The binder covered a largely helical surface of a DUF3227 domain-containing protein from a Candidatus Bathyarchaeota archaeon. That surface took in the charged face of the first helix, the end of a later helix with its adjoining loop, and the C-terminal tail.

Target sequence: MDEFERLLLKTIDETLRYTFGDVTTQAIYDYLEKKSCPISEIPRKLNTFSIELRMILGTGRRQILGSAAILEKTILKKLCLKLGIEFNEKGPVVFSDYIKKLREVYNHGKVRKF

Starting antibody Fv: VH: EVQLQESGPSLVKPSQTLSLTCSVTGDSITGNFWSWIRKFPGNKLEYMGYINFNGSAYYHPSLKSRISITRDTSKNQYYLQLNSVTTEDTATYYCARYRVRYWGQGTSVTVSS VL: DIVLTQSPATLSVTPGDSVSLSCRASQSGMLDIHWYQQKSHESPRLLIKYNSELVSGIPSRFSGSGSGTDFTLSINSVETEDFGMYFCQQDDYYLTTFGGGTKLEIK

Predicted complex (target, then binder):
Amino acid sequence: MDEFERLLLKTIDETLRYTFGDVTTQAIYDYLEKKSCPISEIPRKLNTFSIELRMILGTGRRQILGSAAILEKTILKKLCLKLGIEFNEKGPVVFSDYIKKLREVYNHGKVRKF
Amino acid sequence: EVQLQESGPSLVKPSQTLSLTCSVTGDSITGNFWSWIRKFPGNKLEYMGYINFNGSAYYHPSLKSRISITRDTSKNQYYLQLNSVTTEDTATYYCARYRVRYWGQGTSVTVSS
Amino acid sequence: DIVLTQSPATLSVTPGDSVSLSCRASQSGMLDIHWYQQKSHESPRLLIKYNSELVSGIPSRFSGSGSGTDFTLSINSVETEDFGMYFCQQDDYYLTTFGGGTKLEIK
């Protein structure tokens, strides 16, 4: 697991725990593991993560475009903040595409291994 | 091998601005993240903040109103300014590459009348 | 902020003893804990990164372990050069915090 993937996982974990608390977050991880998306594989299975998160959280019909979409946007904003990059409202709509863009910026910045 | 060297005054009066320089050799400050860390009397460490590869700086919330981290890429140096110092800012100040494996030697700063 | 509590504050041992230094986090999560040694008049020296990864060039008598909120630095058979201060760090970019330290001293 490279350092960008560690940052991504840490940011996902922080966001889940802040939003749902520890018990529910663990239940989400247990569910994802059953879907062949264990925690360690999330950075390489972002489309699966995004799909299964929507299955767990439902699609909310009223004021929320889907709790998963809001959560993903929160993750992206936190990543941008930690990396020192402005969050682009006009950036990629698909979560995995935005993460790929952030990885490219990270690599260009030569953030070096410890 | 990366080397960092702090420089600046060893004595600053209360209410003044503390200004320190970190000179970096063996790596470019236009990559990675570059940090300031301080160690208080009694061996307590505080992470102060960093400047990233884009030149954007981010600070620990407790210091946000008083701290500024800047750089000069042509000199491969980055800087700490800490405004309105008090005796509680007396510490050894370290510069470090963010993953803190590469630390400067530290510079002792006393804030006293 | 994540507060790291190191215990004990001081640990007095004889060379050859095996010891464990505790670092406890105020919040659980996917914490990245690094361990440093600082001897008198020296800069901190990284020993363990990412909870348990031994840094190249560090003696194998040092090891790190833990998860959740409880993290440990272990020294198997302390040597005389091991006396000094030990700090844990949780790595969270500009939100990074350090523990209060454990002093390892000769008995």

All structures were modelled, and every binding outcome is a prediction rather than a measurement. Numbering runs sequentially along each chain, not by an antibody convention. Binder residues are marked VH or VL, and unmarked residues belong to the target. Each trial altered the working design, the best obtained up to that point.

The first trial made VH Y98Q in CDR-H3, where the tyrosine had no steady target contact. The predicted verdict was an improved binder, and the edit was kept. The glutamine hydrogen-bonded to the backbone of R112 and K113, while VH V100 replaced VH R99 against F114. A flexible amide probably suited the tail's exposed peptide groups better than a bulky ring.

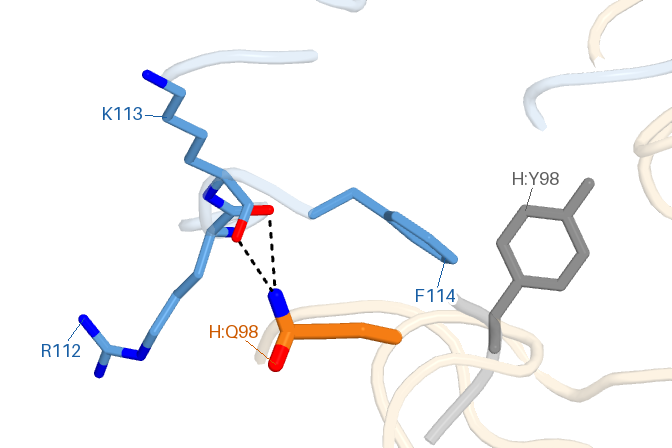
VH Y98Q near R112, K113 and F114, with the old side chain gray, the new one orange and target residues blue. Throughout, dashed lines are the polar contacts of just the one model drawn; the discussion ignores those that don't recur across predictions.

VH Y58L replaced a CDR-H2 tyrosine that rested against L81 and G84. In the model this was a non-event for binding, and the tyrosine stayed. Leucine kept both contacts, suggesting that the ring was dispensable. Elsewhere, VL E53 gained a salt bridge to R6, but CDR-H1 lost one to R112 and packing on V111 diminished.

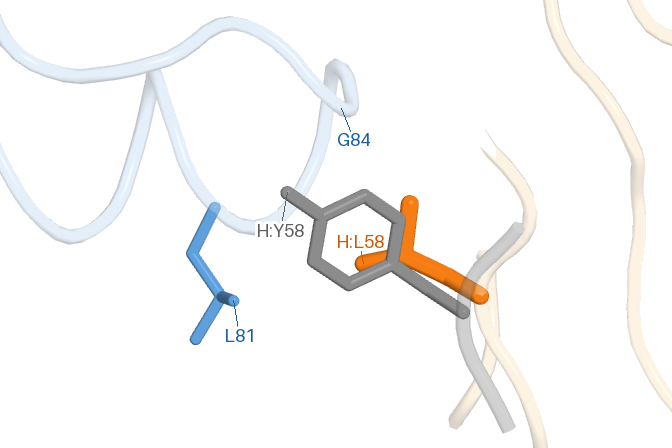
VH Y58L beside L81 and G84.

VL M30I changed a CDR-L1 methionine that lay against L9, D13 and I39 and made backbone hydrogen bonds with K10 and D13. Recognition was predicted to continue essentially unaltered, and the edit was left behind. The shorter isoleucine lost I39 but kept the rest, which may have mattered more. The bonds from VH Q98 to the tail also lapsed.

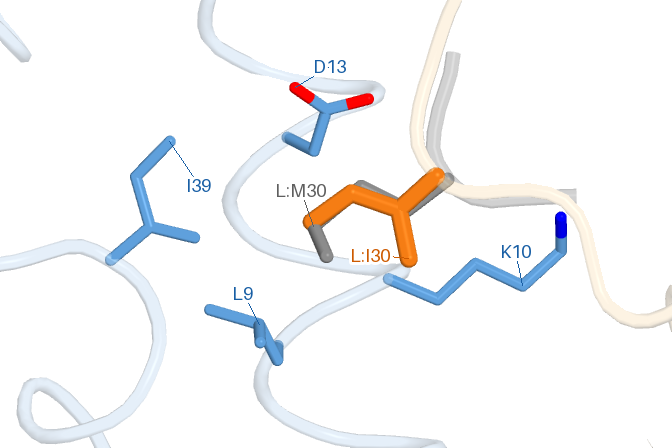
VL M30I among L9, K10, D13 and I39.

The next trial combined VH V100F+R101Y with VL Y50V. All three original residues touched F114, and VL Y50, in CDR-L2, also lay against R6 and hydrogen-bonded to E3. The computed affinity trailed far behind that of the working design, which stood. VH Y101 still met F114, but VH F100 made no steady contact and VL V50 only grazed R6. Thinner packing around F114 was a plausible cause, though no single edit could be blamed.

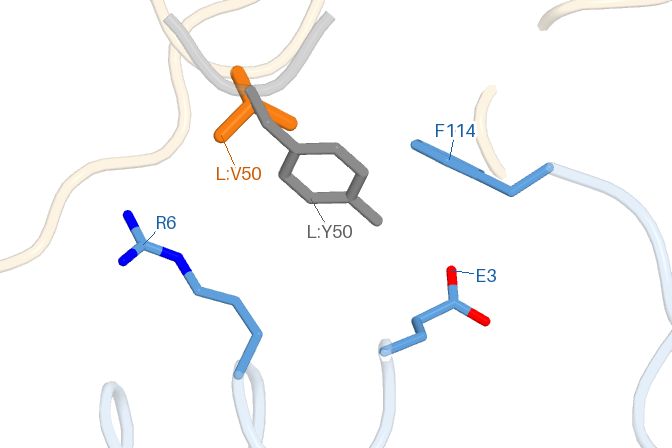
VL Y50V with E3, R6 and F114.

VH Y58I returned to the tyrosine lying on L81 and G84. The modelled verdict was a better binder, and isoleucine entered the working design. It touched only G84, and the salt bridge from VL E53 to R6 appeared again, this time without the losses seen with leucine. The benefit may have been indirect, since the local contacts did not explain it.

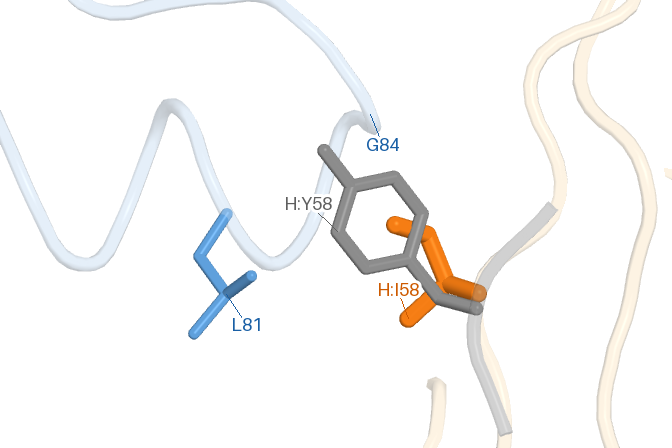
VH Y58I beside L81 and G84.

VL G29V+M30V+Y50F altered a glycine that brushed D13 and R17, the methionine on L9, D13 and I39, and the tyrosine on E3, R6 and F114. The combination was a large predicted loss for binding and was discarded. No reliable bound arrangement emerged, so new contacts could not be read. Adjacent branched valines may have strained CDR-L1, and phenylalanine lacked the hydroxyl for E3, but these effects could not be separated.

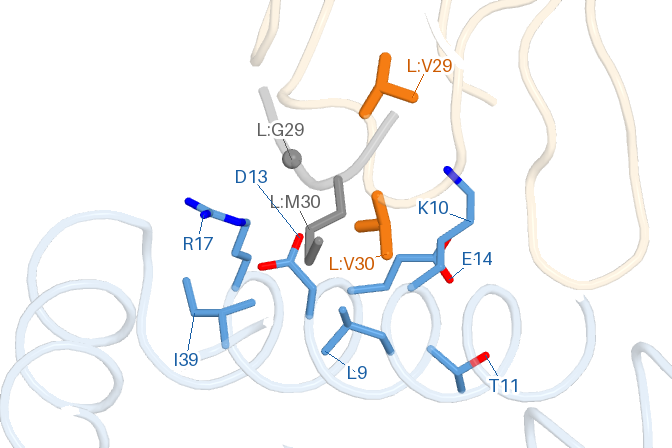
VL G29V+M30V, laid onto the earlier design's pose, near L9, K10, D13, R17 and I39.

VH D27I+G31E was tried with VL S28D. In CDR-H1, VH D27 formed a salt bridge with R112 and VH G31 skimmed G109 and K110, while VL S28 had hydrogen-bonded to D22. Recognition was expected to deteriorate, and none of the edits was kept. VH E31 leaned on R112, but VH I27 and VL D28 found no steady partners, and VH Q98 let go of the tail backbone. Losing the charge pair and placing an acid near D22 could both have contributed.

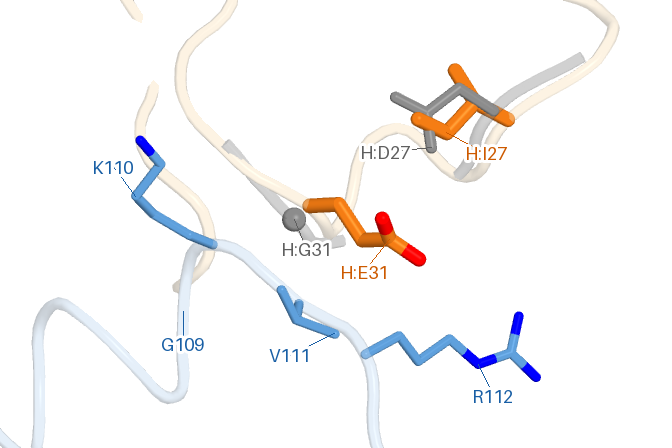
VH D27I+G31E along G109, K110, V111 and R112.

VH F33Y added a hydroxyl to a CDR-H1 ring packed against L83 and V111. The predicted affinity roughly equalled that of the working design, so phenylalanine remained. Tyrosine preserved the packing and bonded to the L83 backbone, and VH Y50 reached the G84 backbone. The loss of the bond between VL S28 and D22 may have offset these additions.

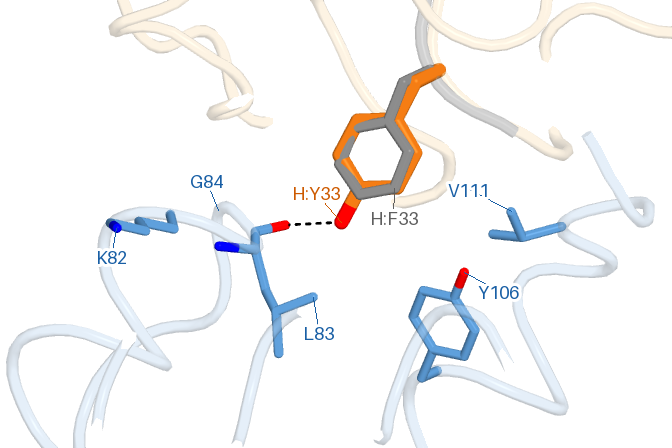
VH F33Y with K82, L83, G84, Y106 and V111.

VL Y50D put an acid in place of the ring that touched E3, R6 and F114. The computed verdict was an impaired binder, and the tyrosine was retained. Aspartate formed a salt bridge with R6 but gave up E3 and F114. An exposed charge pair apparently could not repay the loss of a broad aromatic contact.

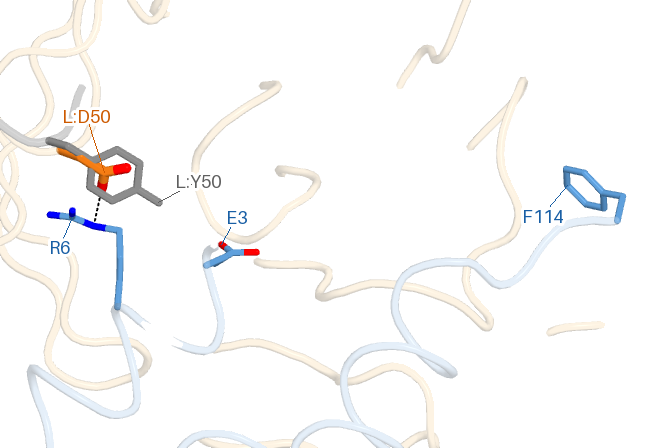
VL Y50D with E3, R6 and F114.

VL L31E changed a CDR-L1 leucine that made only glancing contact with K10. The model treated this as a severe loss for binding, and the edit was dropped. The complex could not be placed with confidence, leaving the cause uncertain. The leucine may have supported its loop, or the added charge may have been unwelcome beside VL D32 and the target's acidic residues.

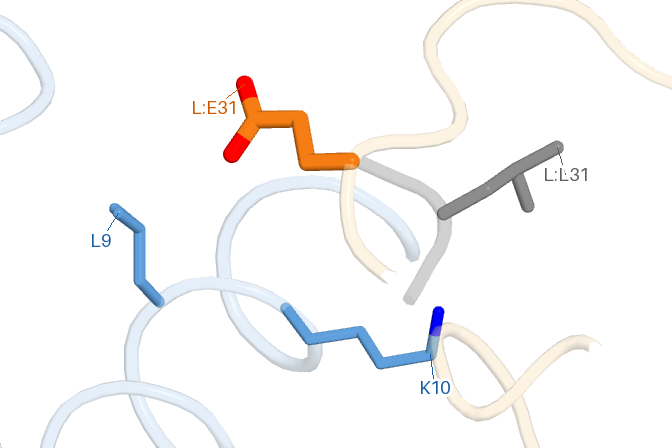
VL L31E, laid onto the earlier design's pose, near L9 and K10.

VH N52F replaced a CDR-H2 asparagine that hydrogen-bonded to the backbone of L83 and G84. Recognition was predicted to deteriorate sharply, and the asparagine stayed. The modelling found no convincing docked structure. A phenyl ring could not make those bonds and was probably too large for so close an approach.

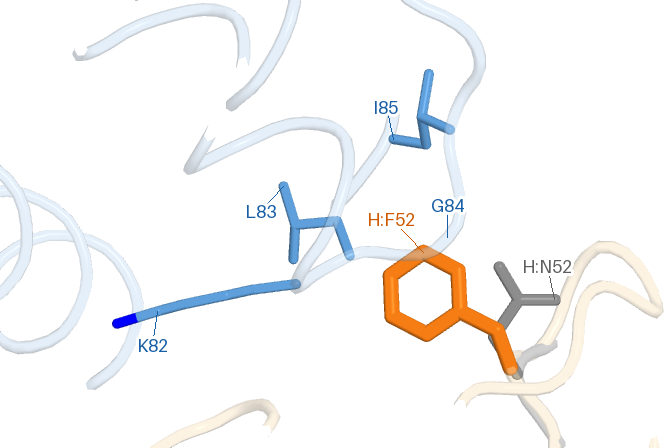
VH N52F, laid onto the earlier design's pose, near K82, L83, G84 and I85.

VL Y93P removed a CDR-L3 ring that spanned L7 and K82. The expected affinity fell far below that of the working design, which was unchanged. Proline retained L7 alone, and neighbouring contacts with K10 were rearranged. It probably lacked the reach to bridge the two helices and may also have distorted the loop.

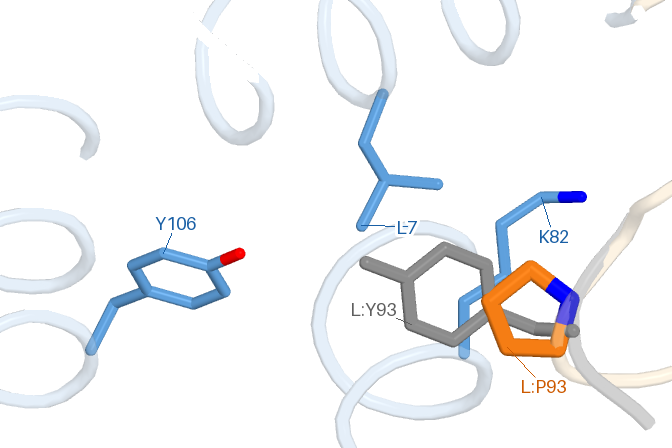
VL Y93P with L7, K82 and Y106.

VH Y50R exchanged a CDR-H2 tyrosine that hydrogen-bonded to the K82 backbone. The predicted verdict was an equivalent binder, and the edit was not adopted. Arginine made the same bond, suggesting that either long donor could serve. Nearby gains and losses seemed to balance, with VH F33, for example, trading L83 for Y106.

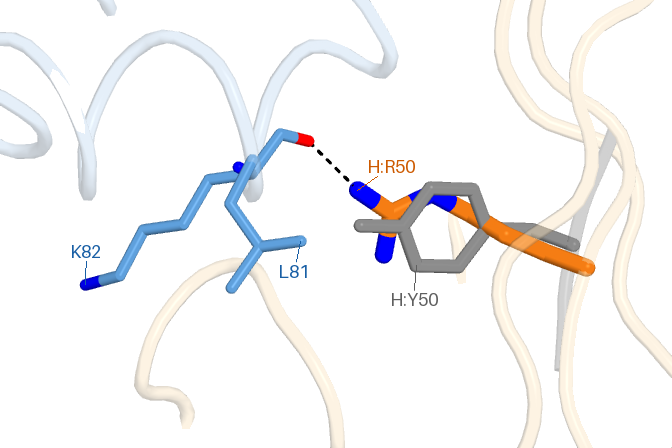
VH Y50R beside L81 and K82.

VH N32G+F33Y+I58R changed the asparagine that touched V111 and bonded backbone to backbone with G109, the ring on L83 and V111, and the isoleucine on G84. Together they were a modelled gain for binding, and all were carried forward. VH G32 kept the G109 bond, VH Y33 bonded to the L83 backbone and VH R58 to that of L81. VH Y50 added bonds to the backbone of L83 and G84, although VL Y50 lost its bond to E3. The richer network around this helix end probably helped. VH F33Y had been neutral alone, and no single edit could be credited.

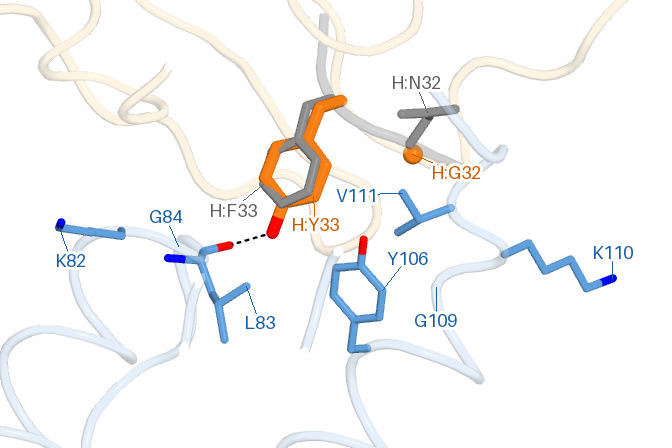
VH N32G+F33Y near K82, L83, G84, G109 and V111.

VH N52P revisited the asparagine bonded to the backbone of L83 and G84. Recognition was expected to weaken, and the edit was set aside. Proline made only faint contact there, and VH Y50 lost its hold on both residues, although VH N54 picked up G84. Like phenylalanine, proline could not donate a hydrogen bond, which pointed to a need for a compact polar side chain.

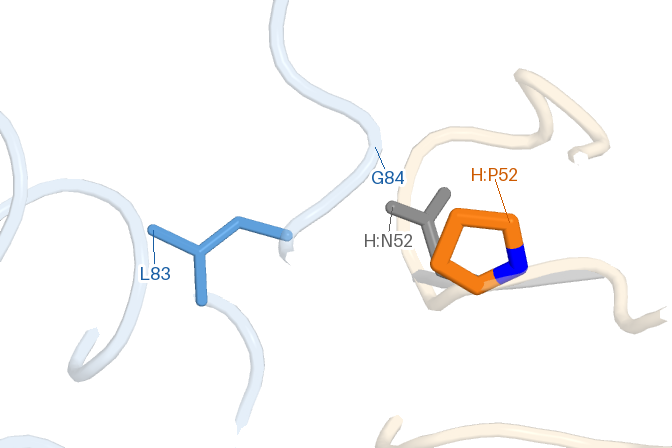
VH N52P beside L83 and G84.

The best design overall carried VH N32G+F33Y+Y58R+Y98Q with VL unchanged. It was predicted to bind far better than the starting antibody, through a confidently modelled interface.

Final design: VH: EVQLQESGPSLVKPSQTLSLTCSVTGDSITGGYWSWIRKFPGNKLEYMGYINFNGSARYHPSLKSRISITRDTSKNQYYLQLNSVTTEDTATYYCARQRVRYWGQGTSVTVSS VL: DIVLTQSPATLSVTPGDSVSLSCRASQSGMLDIHWYQQKSHESPRLLIKYNSELVSGIPSRFSGSGSGTDFTLSINSVETEDFGMYFCQQDDYYLTTFGGGTKLEIK

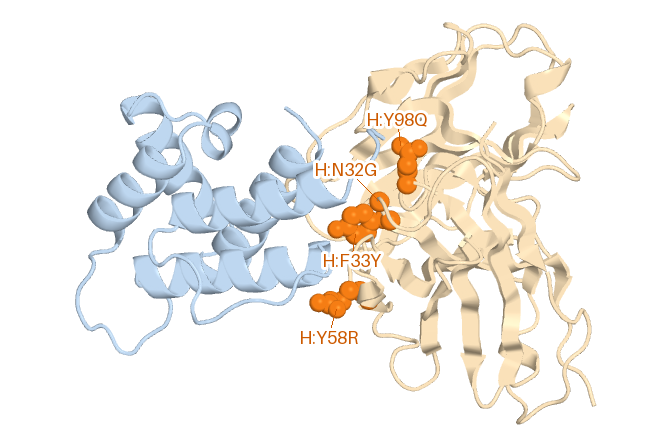
The whole final complex, with the target pale blue, the binder pale orange and side chains that differ from the start as orange spheres.

The predictions favored a binder that offered hydrogen bonds to the target's exposed backbone. From L81 to G84, this meant a compact asparagine at VH 52 among longer donors: tyrosine at VH 33, tyrosine or arginine at VH 50, and arginine at VH 58, where isoleucine had also served. Along the tail, the models favored glutamine at VH 98, and the best design kept an acid at VH 27 for R112 and a backbone bond from VH 32 to G109.

They also favored keeping tyrosine at VL 50 across R6 and F114, tyrosine at VL 93 across L7 and K82, and leucine at VL 31, while VL 30 accepted methionine or isoleucine. The changes to avoid, by these predictions, were phenylalanine or proline at VH 52, proline at VL 93, and acids at VL 31 or VL 50, even with a basic target residue close by.